Student: The starting design is a 77-residue minibinder: MRRRKIRLVIELLEDLLDEDHDPGSVVATLEEIIEFFEDDPEIYRELKALFEAFKADPGGDVRELVREMEEVLREGL

Its target is the UPF0102 protein EDC56_3938 from Sinobacterium: MFKDELHSSNRDPYEGAAEQYLRTKGLVLIERNFSVPCGEIDLIMSDKKHTIIFIEVKYRKHSSYGSGFDAVTKRKQDKLSKAANYFLLSHKLINHASCRFDIVSVSRQQGSNELTFDWLINAFEQSY

Predicted starting complex, target first:
């Protein structure tokens, strides 16, 4: 039981950085590291229009170009969609909320300790 | 709208059967899933009754409970 309460959020410092970045863009946190047997969502946030935004955070060790976005497979997209549906059902939002899926790629600038963020809005459509 | 919720939950239940999940985690998930139907008294009552019977049975099989709950939902389609 106690081990199940200690999820990967404590092991991925780039999720915290992505959260802060998105907060500076006006998003408001709803939940971190939402986990159900069918899948996980790194961040759940909302915008000023109350759109629910399900966010996958990825770290790219070295990238001046390229696409961490190509790494999100159809299988991963399906798992994210199922976890999102669970969230919406548990909050009575399934037929009432606008929602979308975003990806935030976090990378380190070459020669620097500073992080760079690449935010892909509407990265994929919900599979239902 | 009711049919969409039922179909989504059936898929969740089938996912619980497809992988080897921790039984305690499955029980907690099923308990939460029952509350998805608090606005449908007939389904809620049937799912709750199955869950309570499972809890009262020391030899209860959580995978059988999942299958039984799925059957109730399919009858609601």
């Amino acid at each position: 039981m106690f081990k199940d309460e200690l999820h990967s959020s404590n092991r991925d410092p780039y999720e915290g950085a992505a959260e802060q970045y998105l907060r500076t863009k006006g998003l408001v946190l709803i939940e971190r590291n939402f986990s159900v047997p069918c899948g996980e969502i790194d961040l759940i946030m909302s915008d000023k229009k109350h759109t629910i935004i399900f966010i996958e955070v990825k770290y790219r060790k070295h990238s001046s170009y390229g696409s961490g976005f190509d790494a999100v497979t159809k299988r991963k997209q399906d798992k994210l969609s199922k976890a999102a549906n669970y969230f919406l059902l548990s909050h009575k939002l399934i037929n009432h909320a606008s929602c979308r899926f975003d990806i935030v790629s976090v990378s380190r600038q070459q020669g620097s300790n500073e992080l760079t963020f690449d935010w892909l809005i509407n990265a994929f459509e919900q599979s239902y | 709208m009711r049919r969409r919720k039922i179909r989504l939950v059936i898929e969740l239940l089938e996912d619980l059967l497809d992988e080897d999940h921790d039984p305690g985690s499955v029980v907690a998930t099923l308990e939460e899933i029952i509350e998805f139907f608090e606005d449908d008294p007939e389904i809620y009552r049937e799912l709750k009754a199955l869950f309570e019977a499972f809890k009262a049975d020391p030899g209860g099989d959580v995978r059988e409970l999942v299958r039984e709950m799925e059957e109730v939902l399919r009858e609601g389609l």

How does the binder sit?

Tutor: Two helices face the target. From the first, Leu8 rests against the target's Asn85 and Ile94, and Leu12 against Cys38 and Tyr86. From the second, Thr29, Glu32 and Phe36 gather around that tyrosine. The binder's Asp15, Glu19 and Glu38 form salt bridges with the target's Lys82, Lys79 and Lys92, respectively. All structures and effects here come from computation, not experiment.

Student: Each trial mutates the template, the best design so far. What does histidine in place of Leu8 do?

Tutor: It is predicted to weaken binding greatly. Leucine lies against the target's Asn85 and Ile94, whereas the mutant cannot be placed reliably. A polar ring is probably a poor partner for isoleucine.

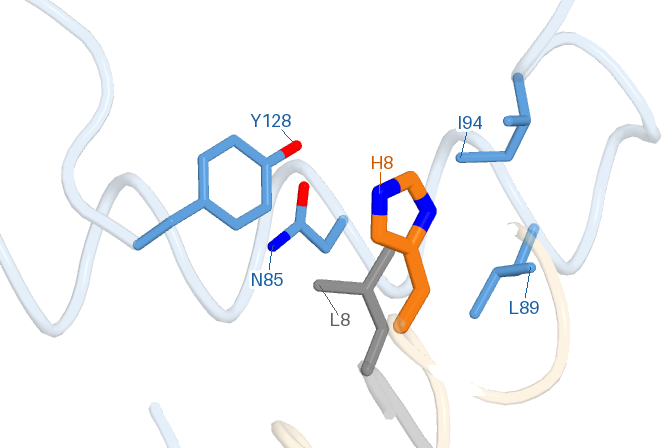
Histidine (orange) in place of Leu8 (gray), with the target's Asn85, Leu89, Ile94 and Tyr128 in blue. The close-ups each come from a single predicted structure, whose polar contacts are dashed; the text goes by what most predictions agree on, which may be fewer bonds.

Student: And threonine in place of Val9, with valine in place of Phe36?

Tutor: The modelled interaction gets weaker. Val9 only grazes the target's Leu89, while Phe36 covers Tyr86, Leu89 and Ser90. The new contacts are uncertain. Valine may be too short to span that patch, though either mutation could be responsible.

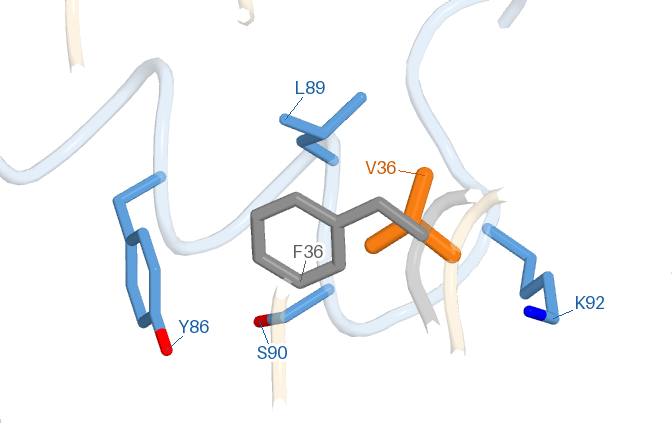
Valine in place of Phe36, beside the target's Tyr86, Leu89 and Ser90.

Student: What about alanine in place of Asp15?

Tutor: This design is predicted to bind more tightly and becomes the template. The salt bridge to the target's Lys82 goes, but alanine still touches that lysine. The binder also gains contacts from Leu12 to Lys82 and Ile33 to Tyr86, plus a hydrogen bond from His21 to Pro37's backbone. Perhaps a small, helix-friendly residue lets the surfaces settle together.

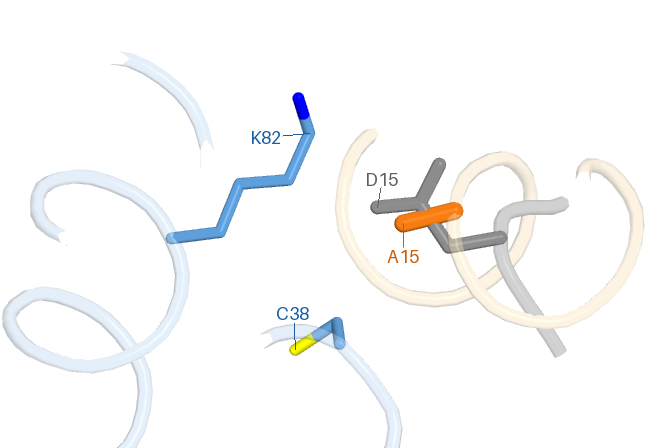
Alanine in place of Asp15, near the target's Cys38 and Lys82.

Student: How does methionine in place of both Arg4 and Leu12 fare?

Tutor: The calculation strongly disfavors it. In the template, Arg4 hydrogen-bonds to the target's Asn95 and Ile94 backbone, and Leu12 meets Lys82 and Tyr86. Methionine cannot reproduce those bonds and is more flexible than leucine, but without a dependable model the cause stays open.

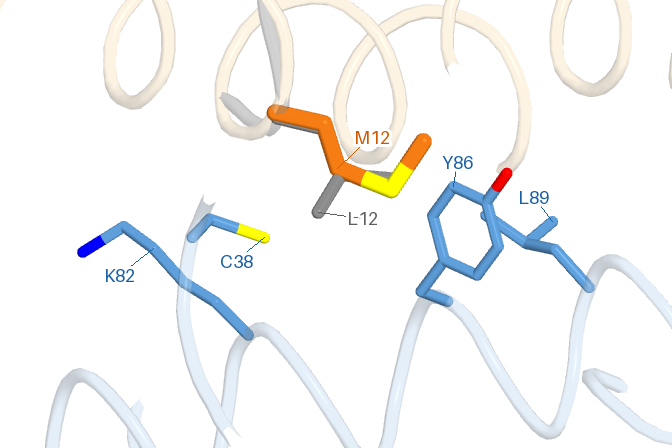
Methionine in place of Leu12, overlaid on the template's pose near the target's Cys38, Lys82 and Tyr86.

Student: Suppose we have glutamate in place of Leu8, lysine in place of Leu16 and tyrosine in place of Glu19?

Tutor: Predicted binding is far weaker, with no clear arrangement of the complex. The template's leucines touch the target's Ile94 and Pro37, and Glu19 pairs with Arg75 and Lys79. Putting charges against nonpolar residues could hurt, as could removing an acid from basic neighbors.

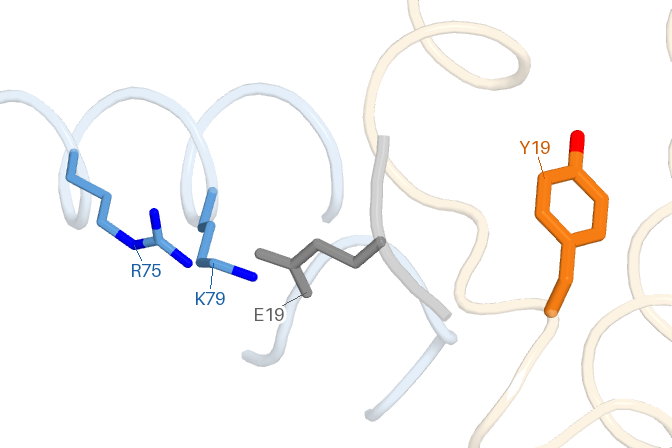
Tyrosine in place of Glu19, overlaid on the template's pose beside the target's Arg75 and Lys79.

Student: What of proline in place of Glu32 and arginine in place of Phe36?

Tutor: They are predicted to weaken binding sharply. Both original residues lean on the target's Tyr86, and Glu32 hydrogen-bonds to it. The mutant's placement is unresolved, but proline may distort the second helix, while arginine brings charge to a largely nonpolar patch.

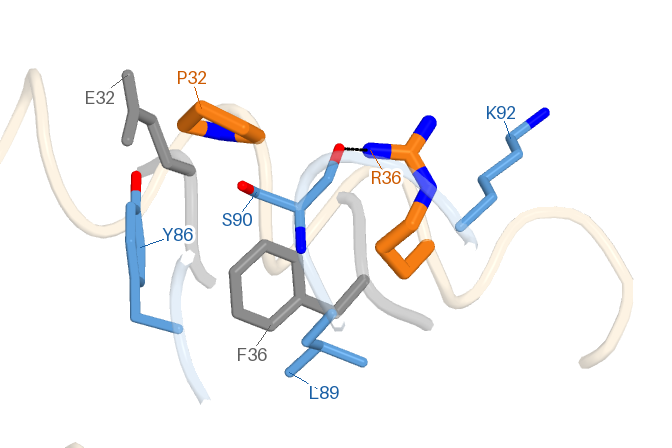
Proline in place of Glu32 and arginine in place of Phe36, with the target's Tyr86, Leu89, Ser90 and Lys92.

Student: And leucine in place of Arg4, valine in place of His21 and leucine in place of Thr29?

Tutor: The modelled interaction gets much weaker, leaving no trustworthy structure. Arg4's hydrogen bonds are no longer possible, nor is His21's to the target's Pro37. Leucine might also crowd the spot where Thr29 meets the target's Pro37 and Tyr86. This trial cannot separate those effects.

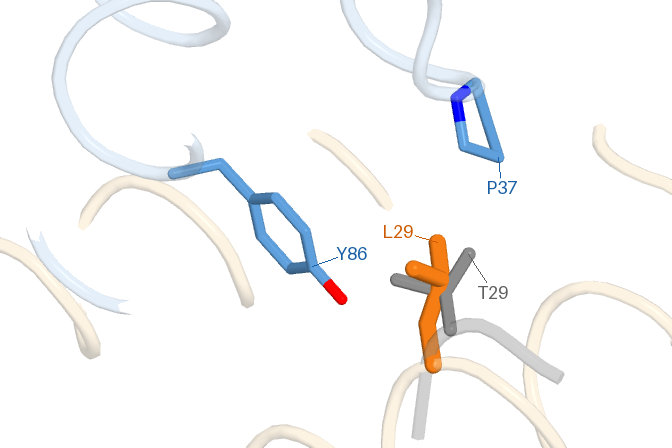
Leucine in place of Thr29, by the target's Pro37 and Tyr86.

Student: What happens with serine in place of Met1, glutamine in place of Arg4 and phenylalanine in place of Leu8?

Tutor: That design is predicted to bind far more weakly. All three original residues sit by the target's Ile94 or Asn95, Met1 only marginally. Their replacements cannot be located with confidence; the ring may be too bulky, or glutamine too short for arginine's bonds.

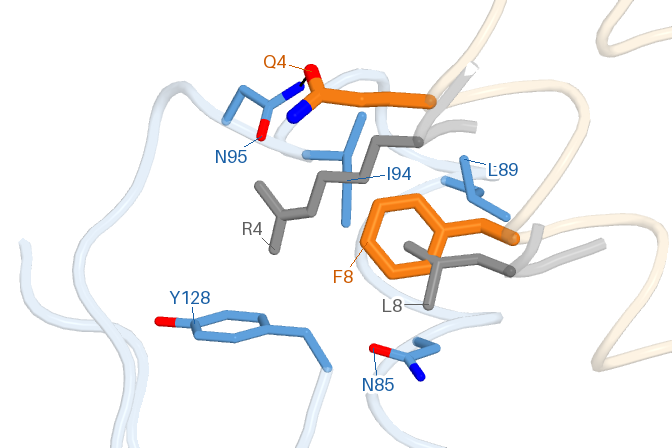
Phenylalanine in place of Leu8 and glutamine in place of Arg4, near the target's Asn85, Ile94 and Asn95.

Student: How about phenylalanine in place of Leu12, valine in place of Leu16 and serine in place of Thr29?

Tutor: The calculation favors them, and all three enter the template. Where Leu12 touches the target's Lys82 and Tyr86, Phe12 reaches Val36, Pro37, Cys38 and Tyr86. Binder position 16 shifts from Pro37 to Cys38. Ser29 keeps threonine's partners and adds a backbone hydrogen bond to Tyr86, while Arg4 trades its bond to the target's Ile94 for packing. A larger ring with smaller neighbors plausibly fits better, though no mutation can take sole credit.

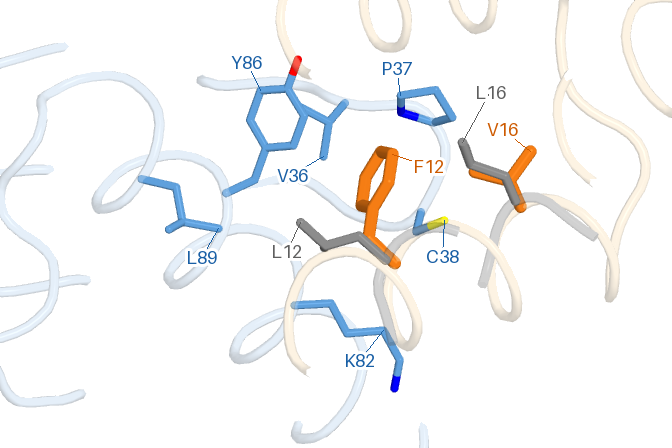
Phenylalanine in place of Leu12 and valine in place of Leu16, with the target's Val36, Pro37, Cys38 and Tyr86.

Student: What does isoleucine in place of Glu32 do?

Tutor: It is heavily disfavored by the calculation, and no reliable complex emerges. Isoleucine's side chain cannot supply glutamate's hydrogen bond to the target's Tyr86, which may be the cost.

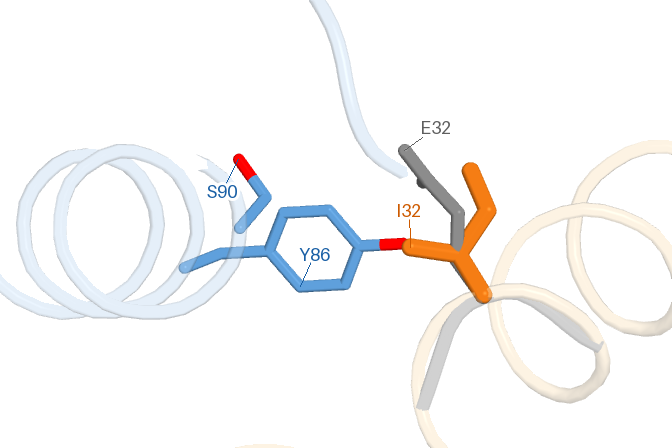
Isoleucine in place of Glu32, beside the target's Tyr86 and Ser90.

Student: And methionine in place of Phe36?

Tutor: The modelled interaction weakens greatly. Methionine retains contact with the target's Tyr86, Leu89 and Ser90, but the binder's Arg4 loses its packing against Ile94, and Leu8 against Asn85. A flat, rigid ring may seat the binder better than a flexible chain.

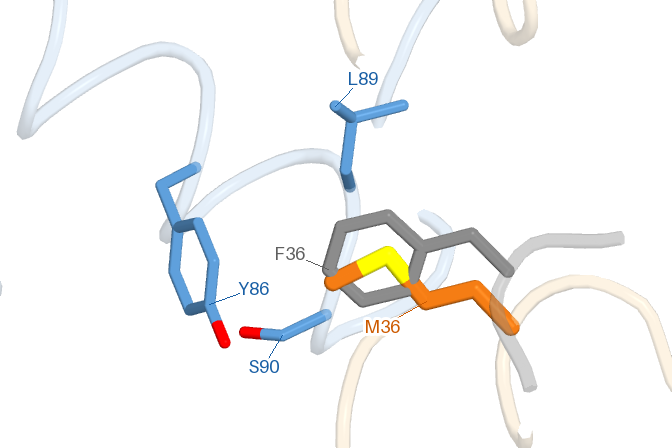
Methionine in place of Phe36, with the target's Tyr86, Leu89 and Ser90.

Student: What about leucine in place of Arg4 with aspartate in place of Glu38?

Tutor: The pair is predicted to strengthen binding and joins the template. Leu4 merely brushes the target's Ile94 and Asn95, giving up arginine's hydrogen bond to Asn95, and Asp38 preserves the salt bridge to Lys92. These contacts don't explain the gain.

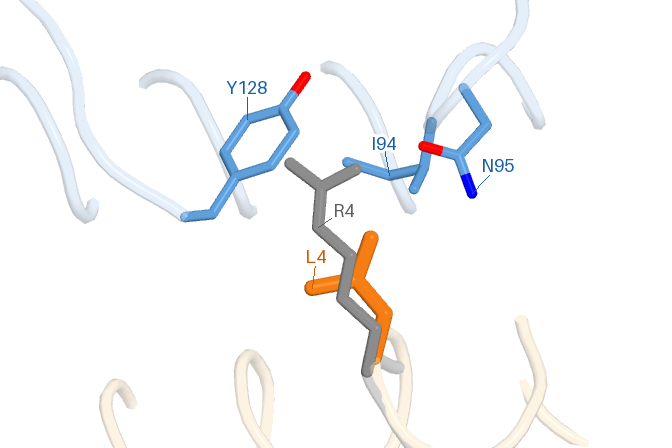
Leucine in place of Arg4, near the target's Ile94, Asn95 and Tyr128.

Student: How do aspartate in place of Glu11 and methionine in place of Phe36 fare?

Tutor: The mutant is predicted to bind more weakly. Glu11 skims the target's Lys82, and Asp11 skims Tyr128 as well. Methionine keeps phenylalanine's partners, so any loss there may lie in the quality of the fit.

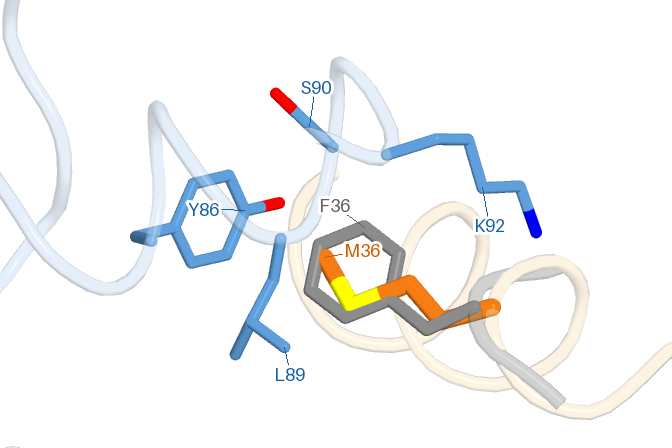
Methionine in place of Phe36, among the target's Tyr86, Leu89, Ser90 and Lys92.

Student: And isoleucine in place of Glu32 on this template?

Tutor: Predicted binding is again much weaker. Here isoleucine does lie against the target's Tyr86, but the hydrogen bond is gone, suggesting that packing alone is not enough.

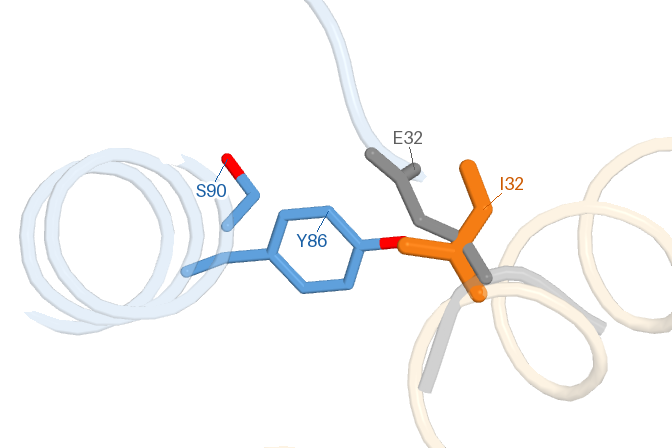
Isoleucine in place of Glu32, near the target's Tyr86 and Ser90.

Student: What about methionine in place of Phe36 by itself now?

Tutor: The calculation strongly disfavors it. Both side chains touch the target's Tyr86, Leu89 and Ser90, so the contacts give no explanation, although a preference for an aromatic ring would fit.

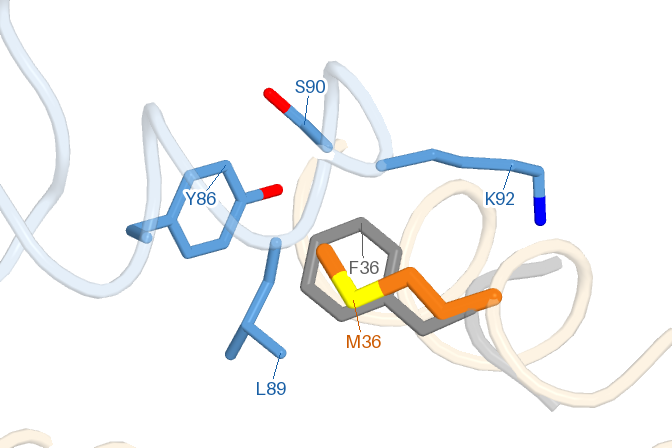
Methionine in place of Phe36, beside the target's Tyr86, Leu89, Ser90 and Lys92.

Student: And aspartate in place of Glu11, isoleucine in place of Glu32 and methionine in place of Phe36 together?

Tutor: The modelled interaction gets weaker, so the template stays. Binder positions 11 and 36 keep their partners, Leu8 gains contact with the target's Leu89, and position 32 loses its hydrogen bond to Tyr86. Why the drop is smaller than with isoleucine or methionine alone is unclear.

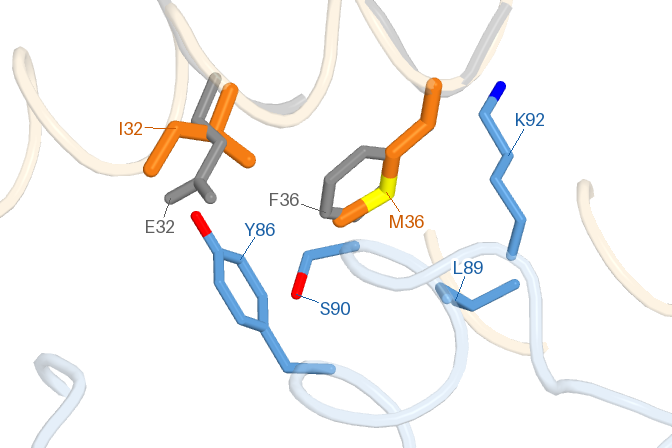
Isoleucine in place of Glu32 and methionine in place of Phe36, with the target's Tyr86, Leu89, Ser90 and Lys92.

Student: Which design is best overall?

Tutor: The one carrying Leu4, Phe12, Ala15, Val16, Ser29 and Asp38. Its interface is confidently modelled, and it is predicted to bind far more tightly than the start: MRRLKIRLVIEFLEAVLDEDHDPGSVVASLEEIIEFFDDDPEIYRELKALFEAFKADPGGDVRELVREMEEVLREGL

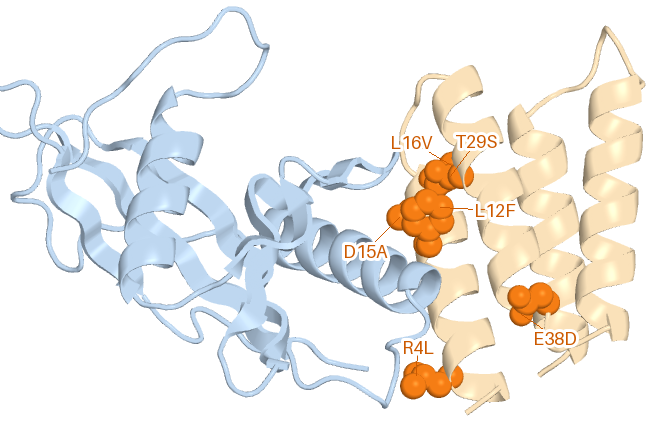
The whole complex, with the target pale blue, the binder pale orange and side chains that differ from the start as orange spheres.

Student: So what does this target want from a binder?

Tutor: The predictions favor surrounding its Tyr86. The binder's Phe36 covers that tyrosine along with Leu89 and Ser90, Glu32 hydrogen-bonds to it, and Phe12 spans from it to the stretch around Pro37. Phe12 is favored in combination with the smaller Val16 and Ser29, and alanine is preferred to aspartate at position 15.

Farther out, the favored design keeps Leu8 against the target's Ile94, His21 bonded to Pro37's backbone, and acids at positions 19 and 38 facing Lys79 and Lys92, though the histidine and acids are never varied alone. The binder's Arg4 appears dispensable, at least alongside Asp38. The predictions argue most directly against putting histidine at binder position 8, giving up the hydrogen bond at 32, or removing the aromatic ring at 36.